Substitutions in a nanobody directed at the Bertelyvirus tape measure protein

A loop glutamate, approached by all three complementarity-determining regions (CDRs) of the starting nanobody, was the most distinctive residue of the site on the Bertelyvirus tape measure protein. Around it, further acidic residues were interspersed with aromatic and aliphatic ones.

Target sequence: MLSRQTRTQHIVLVTVDPAKFTPEFMEEFRAHFFDYETIEEHIEHLGSLYGRGVIEGFPHEFIEGYGVAKEMGISFKTLVEQTELLYDYEEVEIRP

Starting nanobody: QVQLQESGGGLVQAGGSLRLSCAASGRTDSIKVIGWFRQAPGKEREFVAAVYWETGFTYNADSVKGRFTISRDNAKNTVSLQMNSLKPEDTAVYYCAAIDKNSPRRSRFDYWGQGTQVTVSS

A model of the two together, with the target as the first chain:
Amino acid sequence: MLSRQTRTQHIVLVTVDPAKFTPEFMEEFRAHFFDYETIEEHIEHLGSLYGRGVIEGFPHEFIEGYGVAKEMGISFKTLVEQTELLYDYEEVEIRP
Amino acid sequence: QVQLQESGGGLVQAGGSLRLSCAASGRTDSIKVIGWFRQAPGKEREFVAAVYWETGFTYNADSVKGRFTISRDNAKNTVSLQMNSLKPEDTAVYYCAAIDKNSPRRSRFDYWGQGTQVTVSS
């Protein structure tokens, strides 16, 4: 058997309209989804969804928790997507 | 698999009200999100409203906020769209759609109904 580790990097530009992230929206999202306190936490979350291919990133796309992306001022752009083979990754500290 | 069947479409005068229903059947325990889209002739299908099956959280598109209310009837596996203050611009075929709990996507609706026509006259 032959095993190798790979690393994939996604650098994603996430744009939001901060005026759409009202106190009411932030409170509603915390009540039903995740306990995010800041808009930056939302940006990180959206970037992860887009980079992992969980959402498509189209302007009229409905995104769970946010509604229609364009109506929230949400947009995405891939800046980097690349994968490399790792040769000397023998011991990685992986918590249980 | 899930089947969706719309009902309640029809002809109504501007300013009037109409209530659409969507009956879900089959593997209804697999539904995560259920809601409504609409498509007018020559236009792209657009999101209208949705409700999260287990939490009851709702979202309405900006174009219908304050006029349309989505609700779920747990006892009958149905979702309703109460449409008030209807305008001619609301004329479209309305589709019920749902997201499966096991869908790897958070934005694609997996199941679609056949559609019901809503016509709003001046």

Structures and outcomes were computed rather than measured, each effect coming from a comparison of predicted interfaces. Numbering is sequential along each chain and follows no antibody scheme.

In the starting model, that glutamate, Glu64, formed salt bridges with binder Lys32 and Arg106, while CDR3 also reached target Val54, Glu56 and Glu61. In CDR2, Tyr52 and Phe57 met target Phe33. Binder Phe47, Tyr59 and Phe109 gathered around target Phe62.

1. The first mutant changed alanine 50 to leucine in CDR2 and proline 104 to isoleucine in CDR3, and predicted binding was reduced. Ala50 had made no stable contact, and Pro104 had only grazed target Val54. The mutant could not be placed reliably on the target, so its contacts offered no explanation.

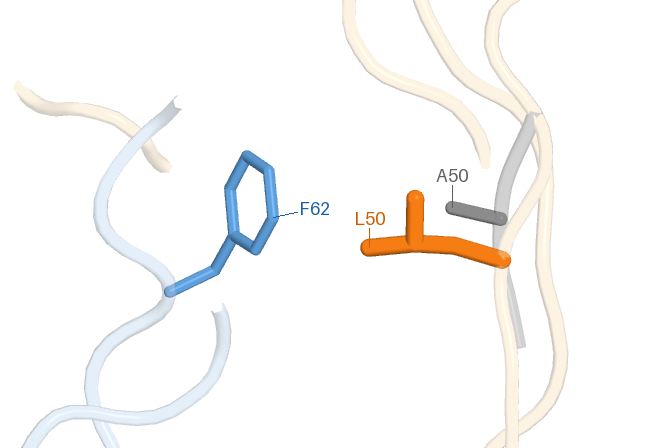
Alanine 50 to leucine is shown near target Phe62, with the old side chain in gray, the new one in orange and the target in blue. In every panel, a dashed line is a polar contact in that particular model; the text goes by what most predictions agree on, which may be fewer bonds.

2. Substituting arginine 106 to leucine and arginine 108 to tyrosine, both in CDR3, left predicted binding essentially unchanged. Leu106 still lay against target Leu49, Val54 and Glu64, but lost the salt bridge and backbone hydrogen bond to Glu64, from which binder Tyr52 also withdrew. Tyr108 made no lasting contact in place of the salt bridge to target Glu56. These positive charges therefore appeared dispensable, although the mutant was not retained.

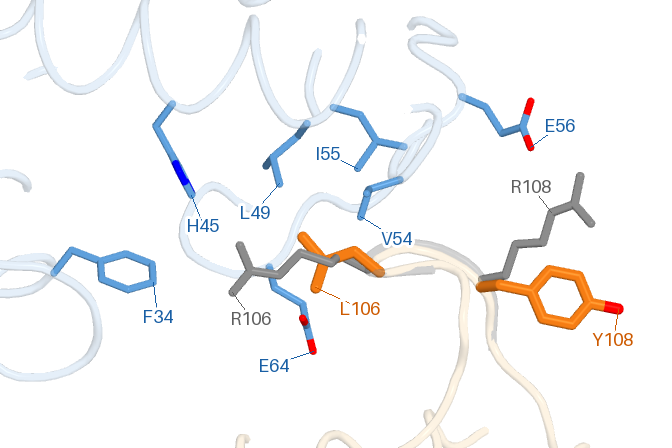
Arginine 106 to leucine and arginine 108 to tyrosine are shown with target Leu49, Val54, Glu56 and Glu64.

3. With phenylalanine 57 to asparagine in CDR2 and arginine 106 to proline in CDR3, predicted affinity decreased. Phe57 had rested on target Glu28, His32 and Phe33, and the backbone of Arg106 had hydrogen-bonded to Val54 and Glu64. No dependable complex emerged. Asparagine offers little nonpolar surface and proline lacks a backbone amide hydrogen, so either might have been responsible.

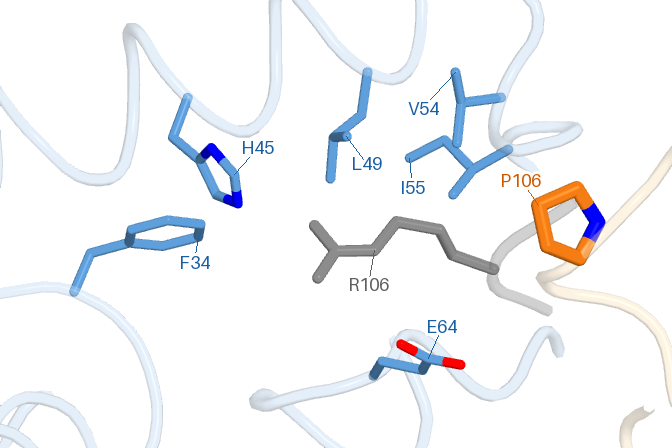
Arginine 106 to proline is laid onto the earlier design's pose beside target Leu49, Val54 and Glu64.

4. The pairing of phenylalanine 57 to threonine with phenylalanine 109 to threonine was predicted to be deleterious. The first ring had covered the target helix bearing His32 and Phe33, and the second, in CDR3, had met target Phe62. The mutant's position was uncertain, but small polar side chains plausibly made poor partners for these aromatic patches.

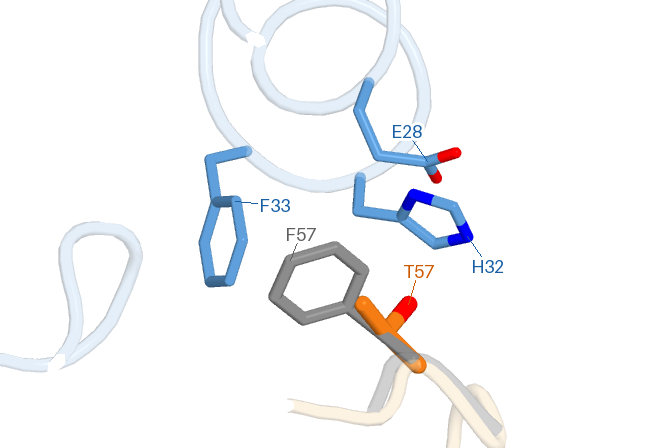
Phenylalanine 57 to threonine is superimposed on the earlier pose with target Glu28, His32 and Phe33.

5. Changing isoleucine 99 to proline, near the start of CDR3, reduced predicted binding. Ile99 had no persistent contact with the target, and the mutant gave no trustworthy arrangement, so contacts did not account for the result. Proline may have distorted the base of the loop.

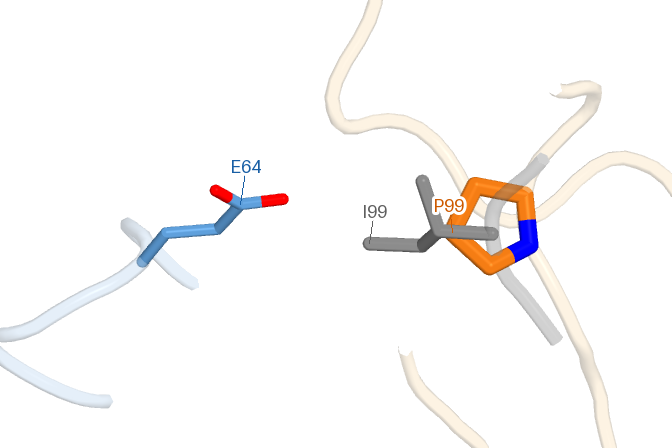
Isoleucine 99 to proline is laid onto the earlier pose near target Glu64.

6. Isoleucine 99 to aspartate was combined with phenylalanine 109 to valine, and predicted affinity decreased. Of the original residues, only Phe109 had steadily engaged the target, at Phe62. The new binding mode was unresolved. Loss of the ring was a possible cause, as was the addition of negative charge near target Glu64.

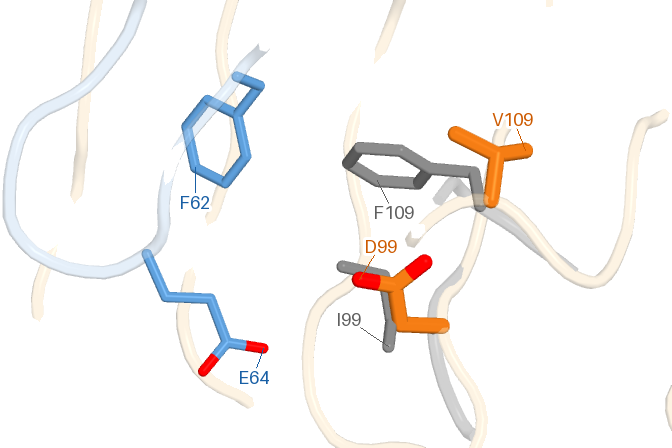
Isoleucine 99 to aspartate and phenylalanine 109 to valine are superimposed on the earlier pose with target Phe62 and Glu64.

7. The CDR2 substitution of tyrosine 52 to tryptophan was predicted to be deleterious. Tyr52 had lain against target Phe33 and Glu64 and hydrogen-bonded to the backbone of Gly65. Tryptophan is bulkier and lacks the hydroxyl, which may have spoiled this fit, although the model was too uncertain to show it.

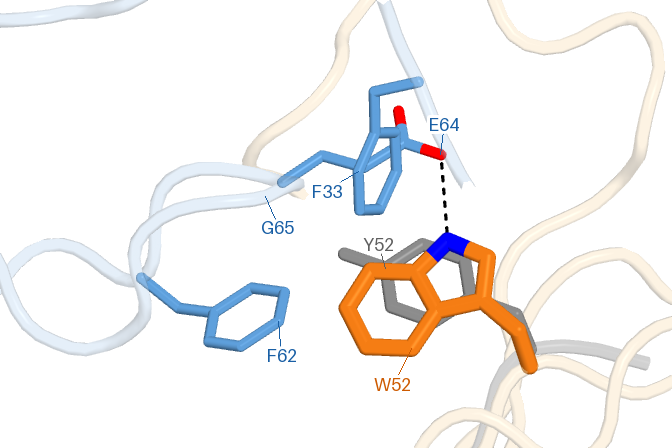
Tyrosine 52 to tryptophan is shown among target Phe33, Phe62, Glu64 and Gly65.

8. When CDR3 received serine 107 to phenylalanine, predicted binding was reduced. Ser107 had sat against target Glu61 and formed a hydrogen bond with it. The mutant had no reliable placement, but a phenyl ring cannot supply that bond and may have needed more room than was available.

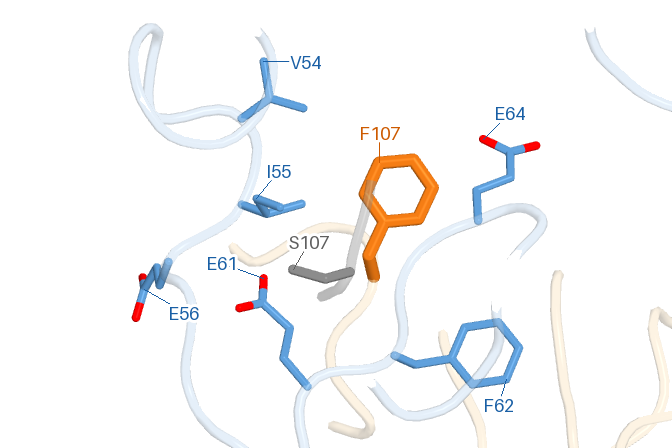
Serine 107 to phenylalanine is shown with target Ile55, Glu56, Glu61 and Phe62.

9. At the same position, serine 107 to tryptophan decreased predicted affinity. The hydroxyl that had bonded to target Glu61 was again removed, and the complex was again poorly defined. Taken together, the aromatic substitutions suggested that a small polar residue suited this position.

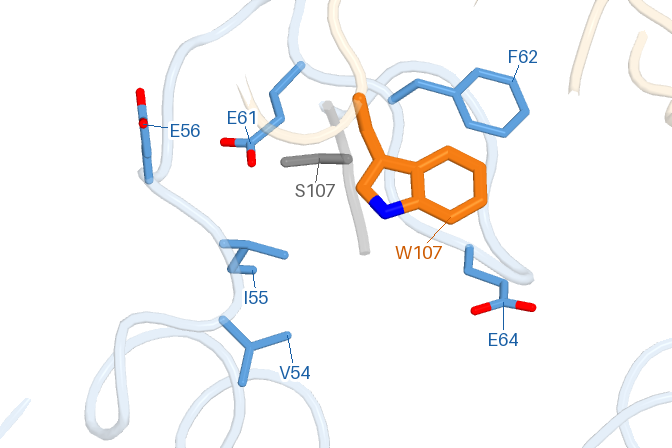
Serine 107 to tryptophan is shown with target Ile55, Glu56, Glu61 and Phe62.

10. Phenylalanine 57 to leucine was predicted to be neutral. Leu57 kept contact with target Glu28 and Phe33 but not His32, suggesting that an aliphatic side chain could largely stand in for the ring. Contacts also shifted elsewhere: binder Phe47 exchanged target Phe62 for Glu71, for example, while binder Tyr52 gained Phe62. The starting nanobody remained the best design so far.

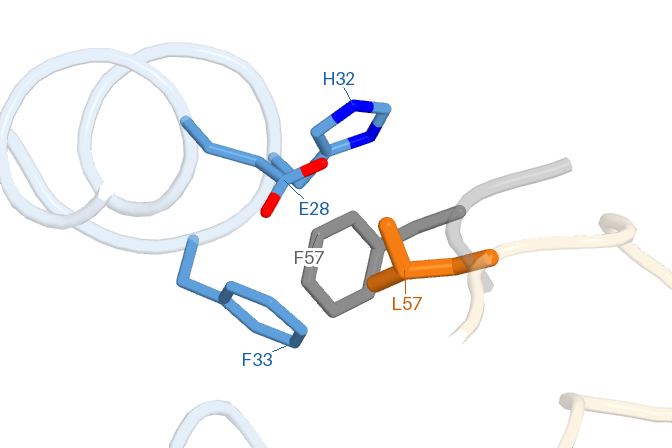
Phenylalanine 57 to leucine is shown against target Glu28, His32 and Phe33.

11. In CDR1, lysine 32 to arginine increased predicted affinity. Arg32 preserved the salt bridge to target Glu64, though without the close packing of the lysine. Binder Val33 and Ile99 now closed against Glu64, while Arg106 lost contact with target Leu49. The longer side chain, with its broad guanidinium group, may have held the charge pair while letting its neighbours settle around the glutamate. This mutant became the best design so far.

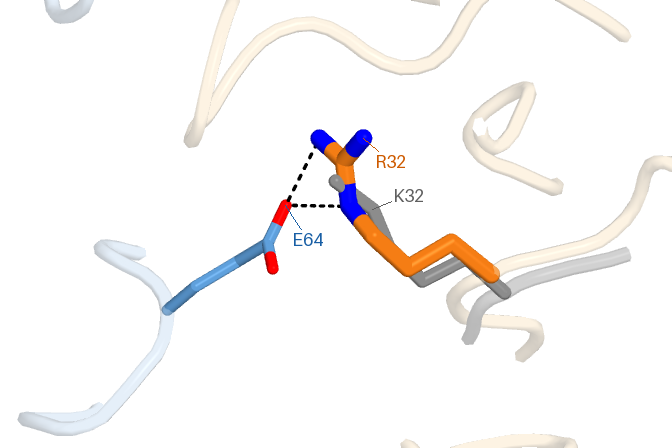
Lysine 32 to arginine is shown beside target Glu64.

12. Adding phenylalanine 57 to tyrosine and phenylalanine 109 to proline to the Arg32 design reduced predicted binding. Tyr57 retained target His32 and Phe33 but not Glu28, and Pro109 gave up the contact with Phe62. Binder Val33, Arg105 and Ser107 also lost their packing against target Glu64, Val54 and Ile55, respectively. This pattern was consistent with proline displacing CDR3, although this mutant alone could not separate the substitutions.

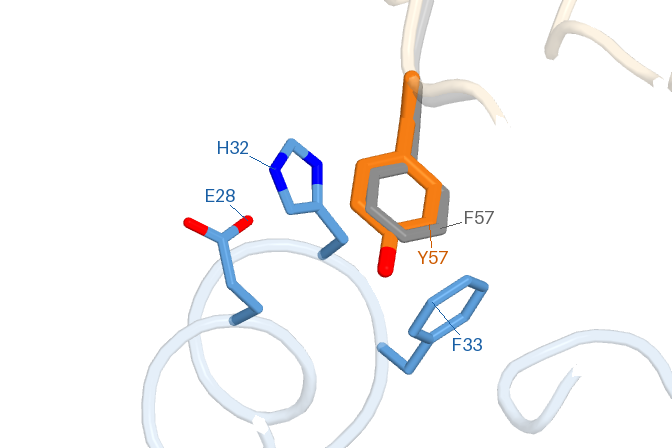
Phenylalanine 57 to tyrosine is shown with target Glu28, His32 and Phe33.

13. Tyrosine 52 to arginine was introduced with arginine 106 to tyrosine, and predicted binding was improved. Arg52 stayed against target Phe33 but lost the contacts with Glu64 and Gly65. Tyr106 gave up the salt bridge to Glu64 and the backbone bond to Val54, yet still touched both, kept the backbone bond to Glu64 and extended to target His45 and Leu49. Its ring may have filled this partly nonpolar region better, but neither substitution was tested alone. Both were carried forward.

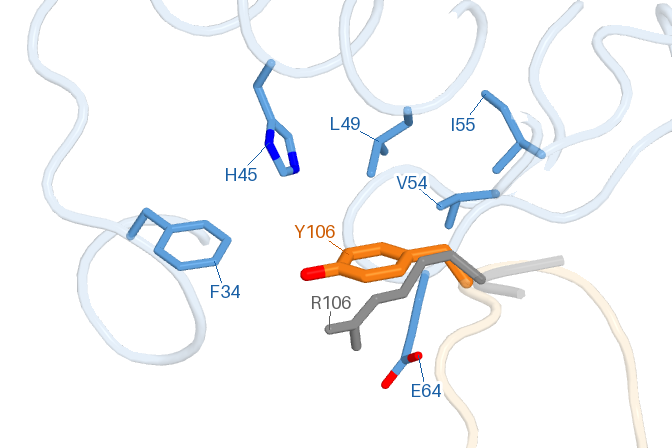
Arginine 106 to tyrosine is shown among target Phe34, His45, Leu49, Val54 and Glu64.

14. With arginine 105 to histidine in CDR3, predicted affinity increased. Arg105 had bonded to the backbone of target Gly53, leaned on Val54 and formed a salt bridge with Glu56, whereas His105 only brushed Gly53, Val54 and Glu64. Binder Arg32 gained packing against Glu64, and Tyr106 lost its packing against Val54. These contacts did not readily explain the gain. The mutant became the best design so far.

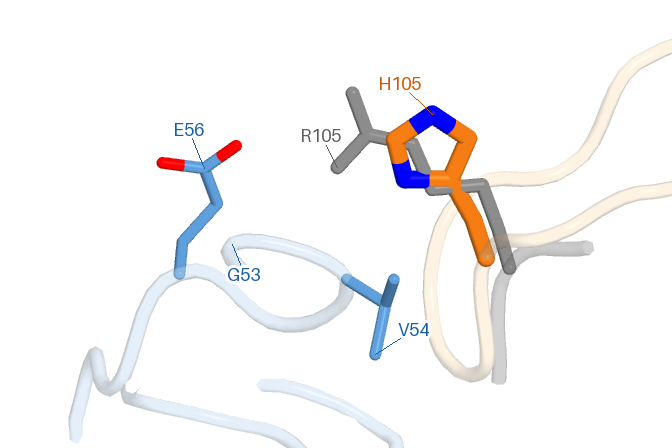
Arginine 105 to histidine is shown near target Gly53, Val54 and Glu56.

15. Phenylalanine 57 to serine, together with phenylalanine 109 to valine, was predicted to be strongly deleterious. Ser57 formed hydrogen bonds to target Glu28 and His32 in place of the ring's packing on those residues and Phe33. Val109 no longer held target Phe62, and binder Tyr59 lost target Gly67. The new polar bonds apparently could not compensate for the nonpolar surface removed across the two positions.

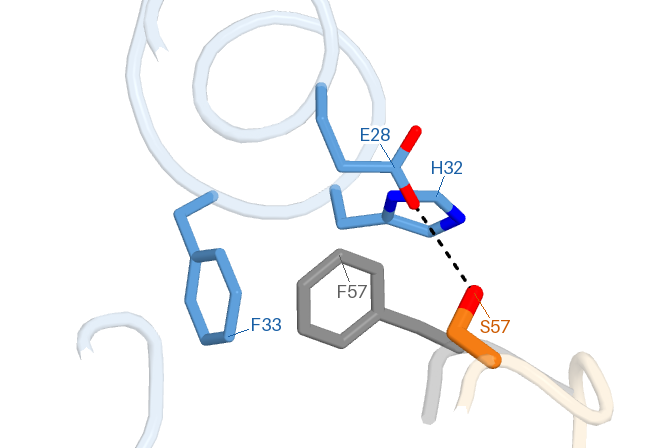
Phenylalanine 57 to serine is shown with target Glu28, His32 and Phe33.

16. Tested alone, phenylalanine 57 to tyrosine left predicted binding about the same, and Phe57 was kept. The tyrosine ring still covered target His32 and Phe33, though it lost Glu28. This tolerance pointed to Pro109 as the likelier cause of the decrease in mutant 12, with the reservation that the surrounding sequence had since changed.

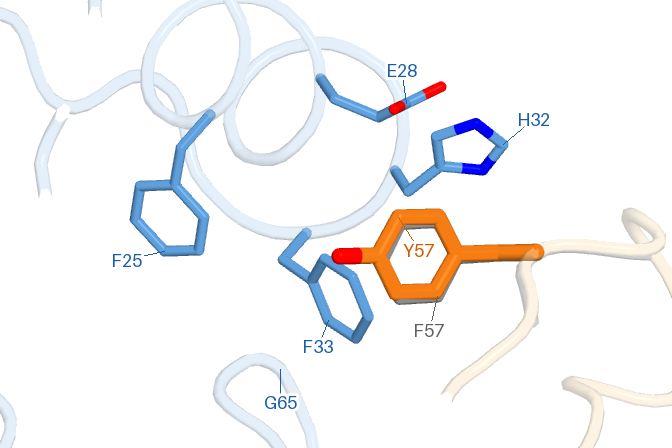
Phenylalanine 57 to tyrosine is shown among target Phe25, Glu28, His32, Phe33 and Gly65.

17. After the adjacent substitutions tyrosine 106 to leucine and serine 107 to valine, predicted affinity decreased sharply. In the best design so far, Tyr106 lay against target His45, Leu49 and Glu64 with backbone bonds to Val54 and Glu64, and Ser107 bonded to Glu61. The mutant could not be positioned with confidence. Leucine had been tolerated in mutant 2, which cast suspicion on the loss of serine, but there it had replaced arginine, and losing the tyrosine ring may also have been costly.

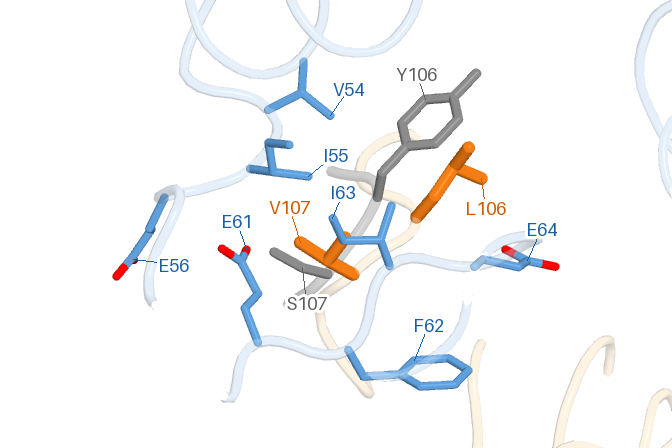
Tyrosine 106 to leucine and serine 107 to valine are shown with target Val54, Glu61, Phe62 and Glu64.

18. The CDR3 substitution of proline 104 to arginine was predicted to be neutral and was not carried forward. Both residues made only glancing contact with target Val54. The added positive charge apparently found no partner, despite the acidity of the site.

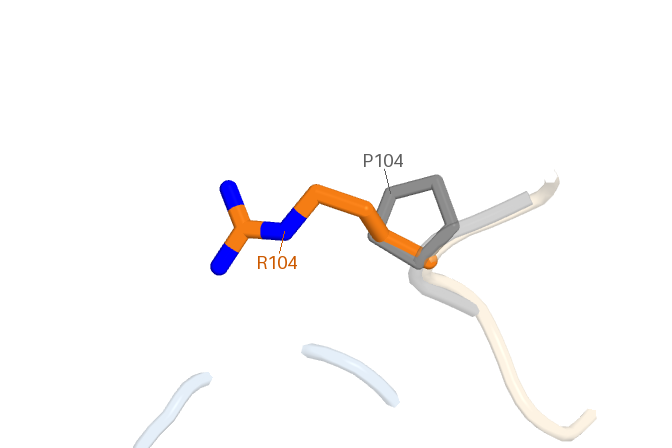
Proline 104 to arginine is shown, with no target residue close enough to be drawn.

19. On changing histidine 105 to tryptophan, predicted binding was essentially unchanged, and His105 was retained. The larger ring made fuller contact with target Val54, while binder Tyr106 gained Val54 and lost target His45. These shifts may have offset one another.

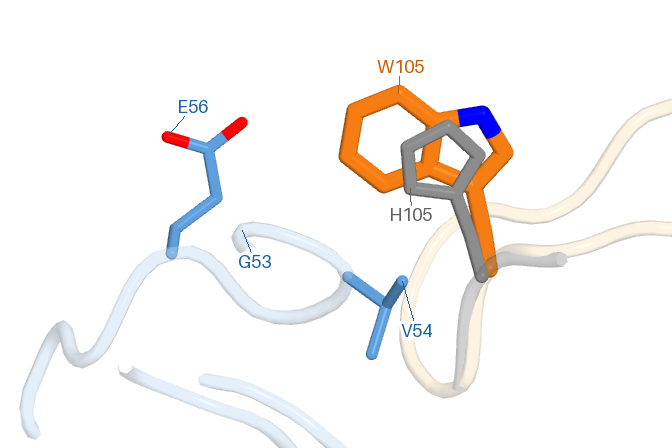
Histidine 105 to tryptophan is shown near target Gly53, Val54 and Glu56.

The best design overall was mutant 14, which combined lysine 32 to arginine, tyrosine 52 to arginine, arginine 105 to histidine and arginine 106 to tyrosine. Its predicted binding was greatly improved over the start, and its interface was modelled with moderate confidence.

Final nanobody: QVQLQESGGGLVQAGGSLRLSCAASGRTDSIRVIGWFRQAPGKEREFVAAVRWETGFTYNADSVKGRFTISRDNAKNTVSLQMNSLKPEDTAVYYCAAIDKNSPHYSRFDYWGQGTQVTVSS

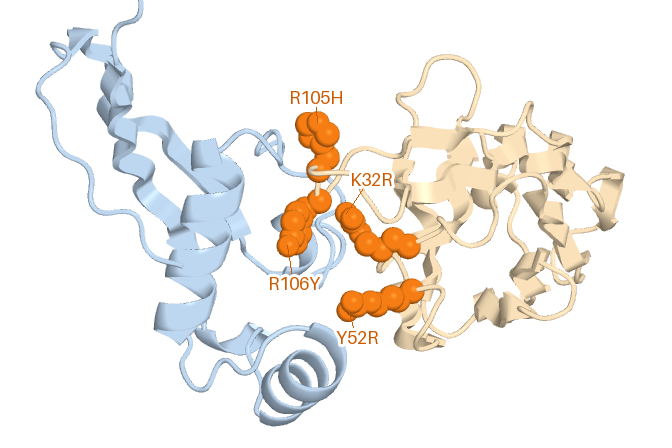
The final complex is shown with the target in pale blue, the binder in pale orange and the side chains that differ from the start as orange spheres.

The predictions favored a binder that enclosed target Glu64 and covered the nonpolar patches around it. Arginine was preferred to lysine at binder position 32 as the partner of that glutamate. Tyr106, lying against target His45 and Leu49 with its backbone bonded to Val54 and Glu64, was favored jointly with Arg52 against target Phe33. Position 57 suited a sizeable hydrophobic side chain, with phenylalanine, tyrosine and leucine performing similarly. Phe109, which joined framework Phe47 and CDR2 Tyr59 around target Phe62, appeared worth keeping, although it was never replaced alone. Position 107 was best served by serine, bonded to target Glu61, and position 105 by histidine or tryptophan rather than arginine.

The predictions disfavored large aromatic residues at binder position 107, tryptophan at 52 and proline at 99, as well as combinations that put small polar residues at 57 or removed the ring at 109. Although the site was acidic, additional salt bridges were not a dependable route to higher predicted affinity, since those from binder positions 105 and 106 were both given up in mutants that improved it.